The target is a bacterial VapC45 PIN-like domain-containing protein.

Target sequence: MKIVIDECLPKRMTQFFKKDSAYTVPQIGLNGSKDTELLEELDKRGIDVFVTIDGNIEYQQQFINRTFGTVVIISVSNRFNDLLHLKDKILEAVDSVSHGKIEHVF

Starting binder: QMSPAEALSEAVAYYYELAGDDDEDDDIIDKAMSVEYLVEQGELTGEAAREALRKHYRKIMALIARKLQ

Computed backbone of the complex, before any changes:
């Protein structure tokens, strides 16, 4: 499974996942690309799941019908220690989300 | 016995445990993991891959040593 973690999320979140399964956007050379360009590149690379946090309805519409599933974390904080309590729910959502769909985790 | 890529990934994991929320050296970590990603994808191979992985491994171990002092 190839998992990409959005740039605004803590890099330590990659440690929730099996080794060499998860990378952040900067770690795959796509930092600074955040809109349609990022998502098109993720489609090309054949990733399985994109993990991001919050965002309005317009932002989330971009993930519909992509080749990958998207997990959206709903949290007031993006700090690692504040997201740690969601680890099991995030892992479950990553395993279950279908391509072109969104699962919310709170 | 770990491969050079596995050794680098493990060193990064240990660095994250030591650093906690400290992101001072994140660009060094990101560069190391970018090399590991290219190796994992098969885009960097052979002796060039091994040399790059060893170079970044040494950089991460230096960061770890500083945090343990």
């Amino acid at each position: 499974m190839k998992i990409v973690i959005d740039e605004c999320l803590p890099k330590r979140m990659t440690q929730f996942f099996k080794k060499d399964s998860a990378y952040t956007v900067p770690q795959i050379g796509l930092n600074g690309s955040k809109d349609t360009e990022l998502l098109e590149e993720l489609d090309k690379r054949g990733i399985d799941v994109f993990v991001t946090i919050d965002g309005n309805i317009e932002y989330q519409q971009q993930f519909i019908n992509r080749t990958f599933g998207t997990v959206v974390i709903i949290s007031v904080s993006n700090r690692f220690n504040d997201l740690l309590h969601l680890k099991d729910k995030i892992l479950e959502a990553v395993d279950s989300v279908s391509h072109g769909k969104i699962e919310h985790v709170f | 016995q770990m491969s050079p890529a596995e050794a680098l990934s493990e060193a990064v994991a240990y660095y994250y445990e030591l650093a906690g929320d400290d992101d001072e050296d994140d660009d060094i970590i990101d560069k190391a993991m970018s090399v590991e990603y290219l190796v994992e994808q098969g885009e960097l191979t052979g002796e060039a891959a091994r040399e790059a992985l060893r170079k970044h491994y040494r950089k991460i171990m230096a960061l770890i040593a500083r945090k343990l002092q």

Every structure and binding effect described here was computed rather than measured.

The first variant, G20M, replaced a binder loop glycine that grazed the target's Arg12. Its predicted effect on binding was an improvement. Met20 found no steady partner, the binder's Ser9 settled against target Lys19, and polar links to target Arg79 and Tyr23 disappeared. Any benefit was probably indirect, perhaps from a less flexible loop. G20M entered the baseline.

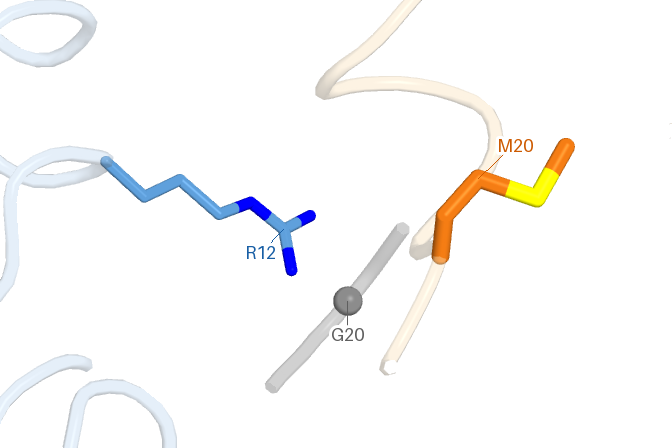
G20M near target Arg12, with the old side chain gray, the new one orange and target residues blue. These views use one predicted model apiece and draw its polar contacts as dashes; only those that persist from model to model count as bonds in the text.

Y16K/Y37M changed two binder tyrosines: Tyr16 lay against the target's Arg12 and Gln15, while Tyr37 rested on its Tyr23 and Ile28 and hydrogen-bonded to its Arg45. Modelling suggested that the pair hindered recognition. The binder adopted a different pose in which neither new residue held a contact, plausibly because flexible chains replaced broad rings.

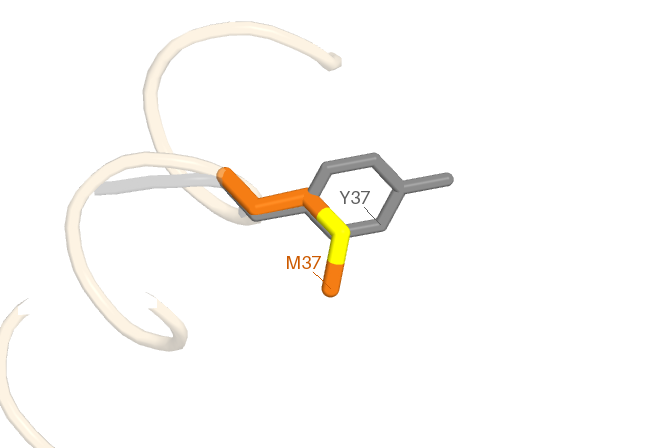
Y37M in the superimposed designs, with no target residue close enough to draw.

A13N/M33A altered Ala13, which skimmed target Gln15, and Met33, which nestled against target Tyr23 and Gln27. The computed binding call was a large loss. No reliable pose emerged. Alanine may have left a hollow where methionine had been, though Asn13 could also have contributed.

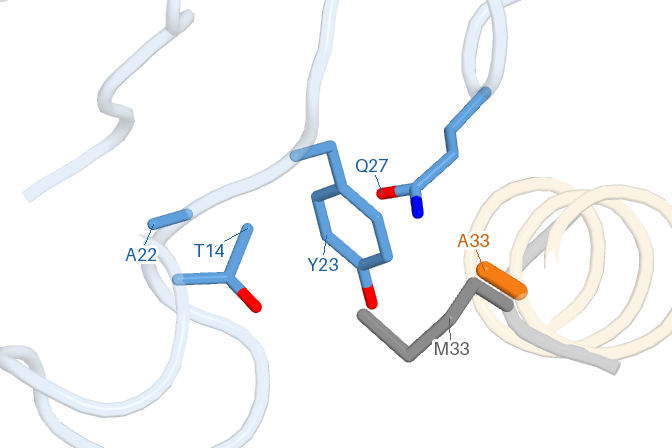
M33A beside target Thr14, Ala22, Tyr23 and Gln27.

In Q1N/E36P, the outgoing Gln1 had no lasting contact, while Glu36 touched target Tyr23 near the like-charged target Asp20. This binder was predicted to interact far more weakly than the baseline. It could not be placed with confidence, and proline, which disrupts backbone hydrogen bonding within a helix, was the likelier cause.

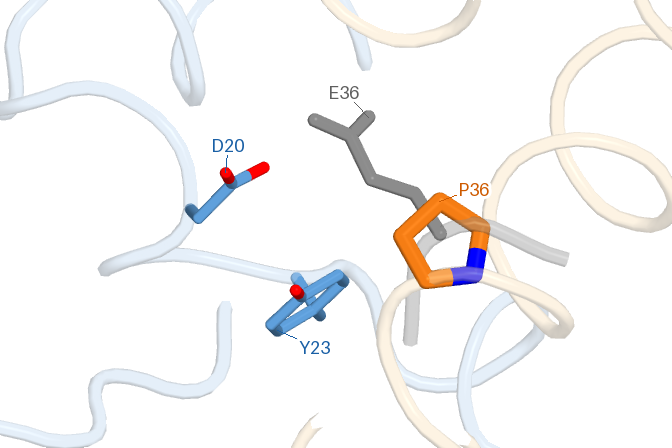
E36P beside target Asp20 and Tyr23.

D26K/M33Q replaced Asp26, a salt-bridge partner of target Lys11, along with the methionine on target Tyr23 and Gln27. The modelled effect was a steep reduction in binding. The pose became uncertain. Lysine could have repelled Lys11, and glutamine could have been too polar for methionine's niche.

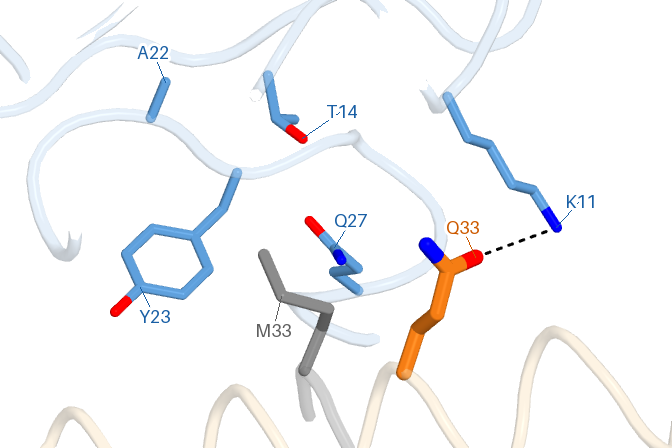
M33Q among target Lys11, Thr14, Ala22, Tyr23 and Gln27.

A13R/Y16H returned to the binder's first helix, where Ala13 brushed target Gln15 and Tyr16 covered target Arg12 and Gln15. The model indicated poorer recognition. Arg13 still only grazed Gln15, while His16 kept Arg12 but lost Gln15 and a backbone hydrogen bond. The smaller ring may have covered too little surface, although contacts also shifted along the second helix.

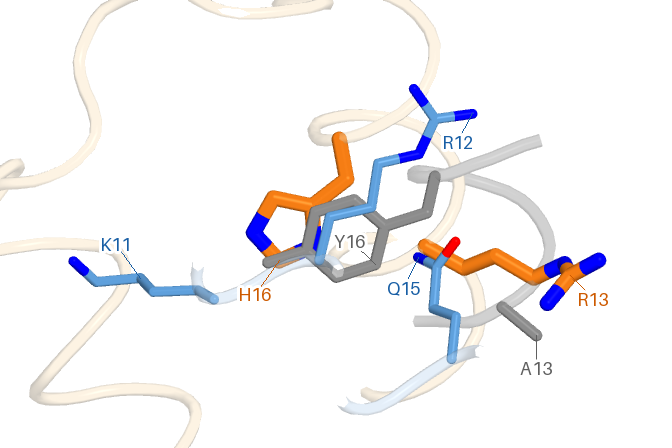
Y16H and A13R with target Lys11, Arg12 and Gln15.

D30L/Y37H exchanged Asp30, which paired with target Lys11 and hydrogen-bonded to target Gln27, and Tyr37, which spanned target Tyr23, Ile28 and Arg45. The prediction was a large loss of binding. No dependable pose remained. Leucine could supply neither of aspartate's polar bonds, and histidine offered a smaller, more polar ring, so either might have been responsible.

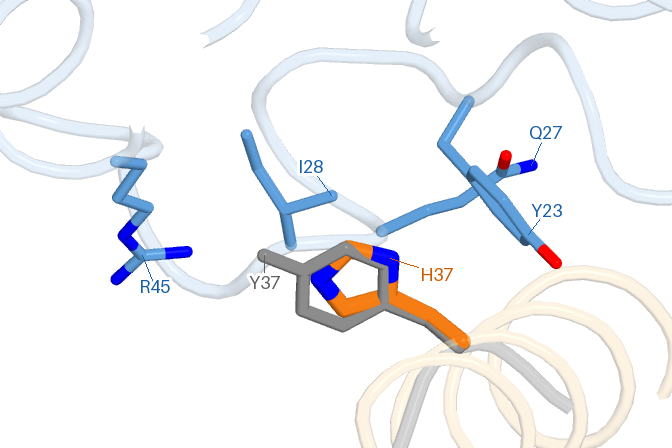
Y37H overlaid on the earlier pose, with target Tyr23, Gln27, Ile28 and Arg45.

D30W/E36H again replaced the aspartate holding target Lys11 and Gln27, this time with the glutamate on target Tyr23. The computed interaction was much weaker than the baseline's. The complex was too uncertain to read, but trading a small charged group for bulky tryptophan seemed the more disruptive substitution.

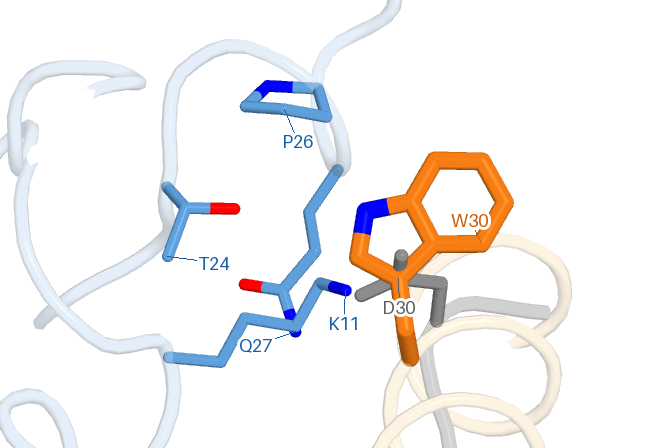
D30W among target Lys11, Thr24, Pro26 and Gln27.

A19W/M33I changed a loop alanine at the edge of target Arg12 and the methionine against target Tyr23 and Gln27. The expected effect on binding was a sharp reduction. No convincing pose was found. Isoleucine is hydrophobic but branches near the backbone and may have fitted poorly; tryptophan might also have crowded the loop.

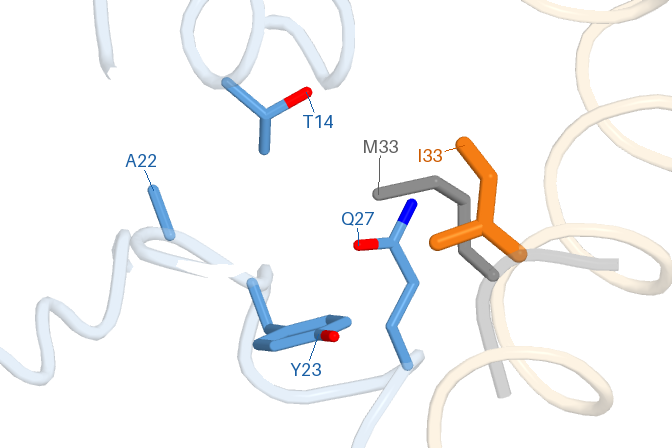
M33I next to target Thr14, Ala22, Tyr23 and Gln27.

E10D/M33I combined the same Met33 substitution with shortening Glu10, which formed a salt bridge to target Lys19. Modelling suggested severely hindered recognition. The binder again lacked a trustworthy placement. Recurring losses pointed toward a need for methionine's slender, nonpolar chain, though position 33 was never changed alone.

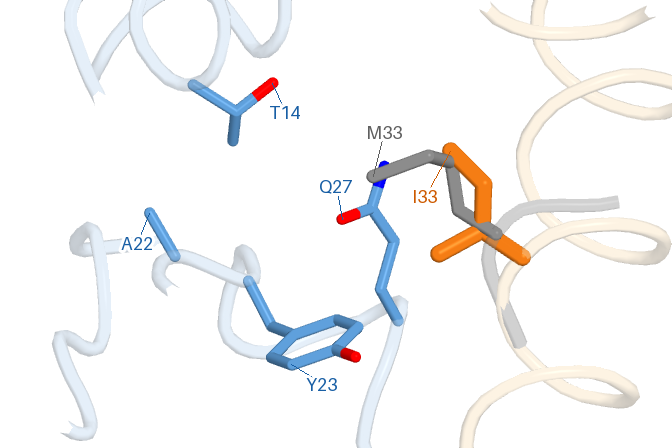
M33I surrounded by target Thr14, Ala22, Tyr23 and Gln27.

E36R/E40D altered two binder glutamates close to the target's acidic Asp20, with Glu36 also touching its Tyr23. The computed call was a gain in binding. Arg36 formed a salt bridge with Asp20 and lay against Tyr23, while the shorter Asp40 only skimmed both. Together they probably turned local repulsion into attraction, and both joined the baseline.

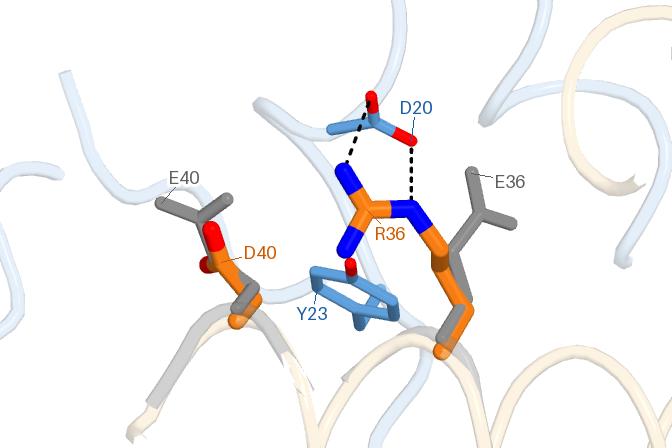
E36R and E40D with target Asp20 and Tyr23.

D22Q replaced a binder loop aspartate with no steady target contact. The predicted interaction was far weaker than the baseline's. Gln22 made no lasting contact either, but the pose shifted: binder Tyr16 gained hydrogen bonds, while Ser9 and Glu10 lost their links to target Asp20 and Lys19. The aspartate may have helped shape the loop.

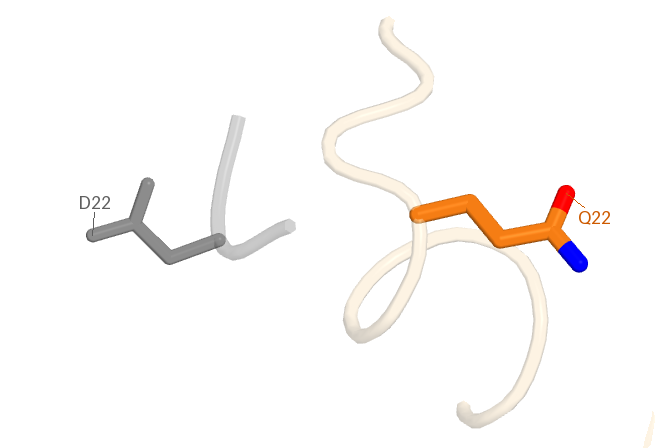
D22Q in the superimposed designs, with no target residue within drawing range.

A13V enlarged the alanine lying lightly against target Gln15 and Lys19. Its modelled effect on binding was about neutral. Val13 leaned on Lys19, while binder Arg36 lost its packing against target Asp20, so the changes may have cancelled. The baseline kept alanine.

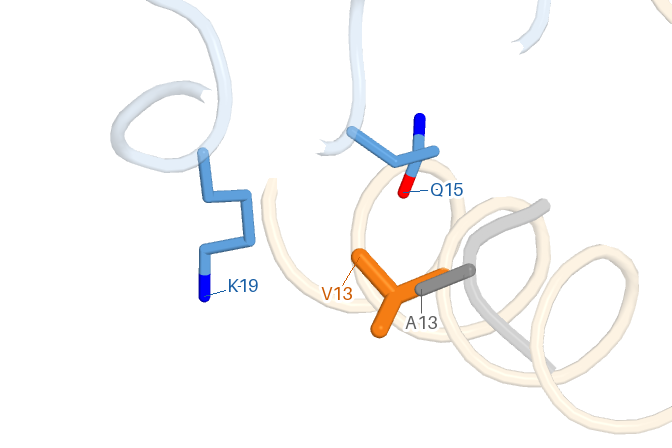
A13V near target Gln15 and Lys19.

S9R/Y37F removed two hydroxyl groups: Ser9 hydrogen-bonded to target Asp20, and Tyr37 to target Arg45 while resting on Tyr23 and Ile28. The model suggested enhanced recognition. Arg9 reached the backbone of target Lys18, and Phe37 packed against all three of tyrosine's partners, implying that the ring mattered more than its hydroxyl. Binder Asp26, Asp40 and Gln41 gained polar links to target Lys11, Ser21 and Lys2, respectively, although Glu10 let go of target Lys19. Both substitutions were carried forward, their separate contributions unknown.

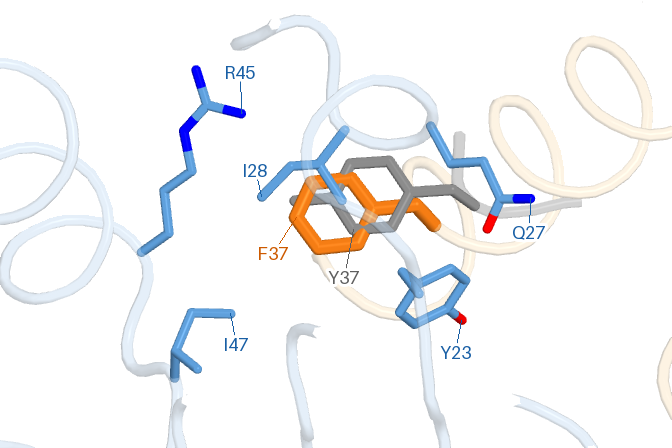
Y37F among target Tyr23, Gln27, Ile28, Arg45 and Ile47.

D25Y replaced an aspartate early in the binder's second helix that had no regular target partner. The predicted call was a large loss of binding. Tyr25 had no partner either, so contacts did not explain it. Acidic residues often stabilize the start of a helix, which may have mattered here.

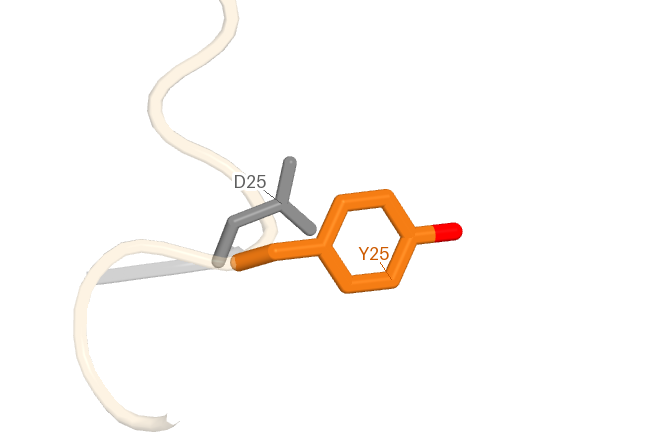
D25Y, with no target residue near enough to show.

A5R/D27R put arginines in place of two helical binder residues, neither in steady contact with the target. The computed interaction was much weaker than the baseline's. No credible pose resulted. Added positive charge may have disturbed the binder's fold or its approach to the target's basic residues.

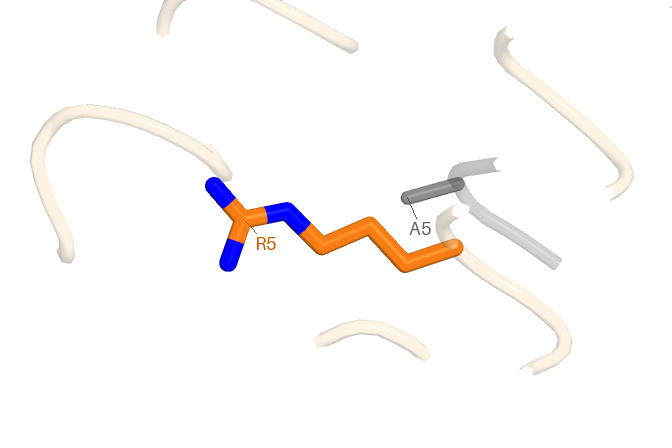
A5R overlaid on the earlier pose, with no target residue close enough to draw.

A13L/F37W enlarged the alanine bordering target Gln15 and the phenylalanine on target Tyr23, Ile28 and Arg45. The predicted effect was a large reduction in binding. Yet Trp37 kept the same partners, Leu13 touched target Gln15 and Lys18, and new polar links appeared, while binder Tyr16 lost its backbone hydrogen bond to target Arg12. These contacts offered no clear explanation, though extra bulk may have strained the fit.

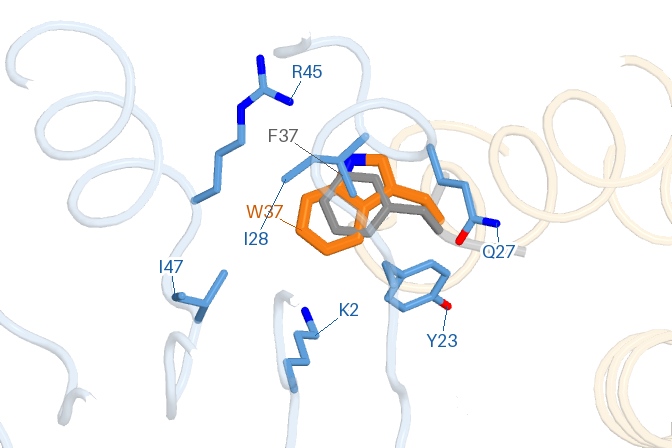
F37W among target Lys2, Tyr23, Gln27, Ile28, Arg45 and Ile47.

Y14R/S34H/K55E changed Ser34, which hydrogen-bonded to the backbone of target Gln27, plus two residues without steady target contacts. Modelling indicated better recognition. His34 preserved the bond, Arg14 and Glu55 found no target partners, and binder Arg36 came off target Tyr23. The gain had no evident source at the interface and might have arisen within the binder. All three entered the baseline.

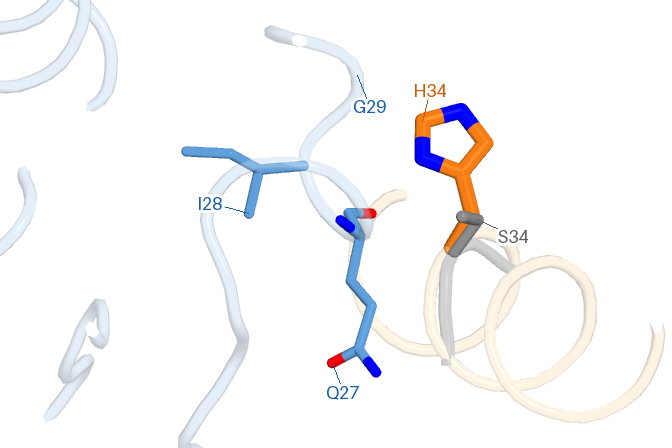
S34H beside target Gln27, Ile28 and Gly29.

D30E/Q41R lengthened the aspartate engaging target Lys11 and Gln27, and replaced Gln41, which hydrogen-bonded to target Lys2 and the Arg45 backbone. The computed call was a loss of binding. In a different pose, Glu30 paired with target Arg12 and Arg79, and Arg41 with target Asp54. Glutamate's extra length or arginine's charge near Lys2 may have unsettled the original arrangement.

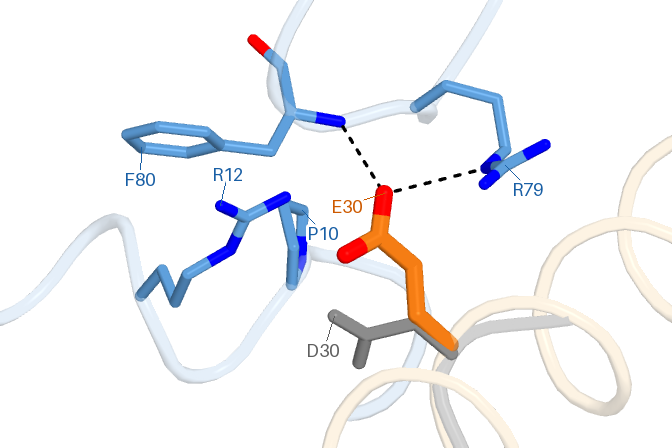
D30E in the superimposed designs, with target Pro10, Arg12, Arg79 and Phe80.

The best design overall carried S9R/Y14R/G20M/S34H/E36R/Y37F/E40D/K55E. It was predicted to bind far better than the starting binder, with a confidently modelled interface.

Final binder: QMSPAEALREAVARYYELAMDDDEDDDIIDKAMHVRFLVDQGELTGEAAREALREHYRKIMALIARKLQ

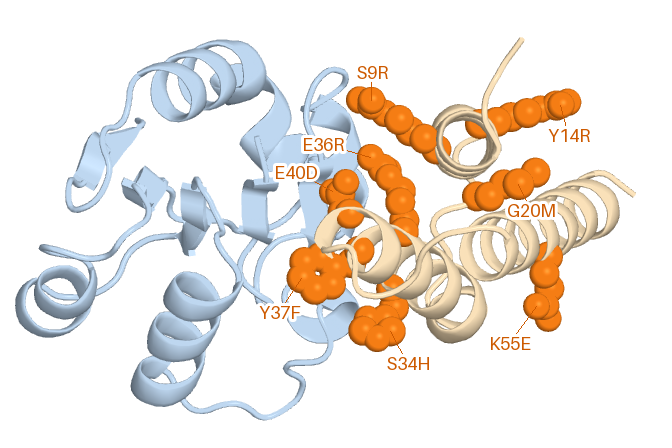
The whole final complex, with the target pale blue, the binder pale orange and side chains that differ from the start as orange spheres.

For this target, the predictions favored a nonpolar center with polar contacts around it. Binder Met33 supplied an unbranched chain against target Tyr23 and Gln27, and Phe37 a medium-sized ring against target Tyr23, Ile28 and Arg45. Binder Tyr16 covered target Arg12 and Gln15, while short acidic side chains at 26 and 30 held target Lys11. Hydrogen bonds completed the interface: binder Arg9 and His34 to the target backbone at Lys18 and Gln27, Asp40 to target Ser21 and Tyr23, and Gln41 to target Lys2 and the Arg45 backbone. Arginine at 36 with aspartate at 40 was preferred to two glutamates near target Asp20, although Arg36 held no steady contact in the final model.

The predictions disfavored variants that replaced Tyr16, Asp30 or Met33, put methionine, histidine or tryptophan at 37, or introduced proline into the second helix, though all of these came with a companion substitution. The clearest single-residue lesson lay outside the contact surface, where the predictions favored keeping binder Asp22 and Asp25 even though neither steadily touched the target.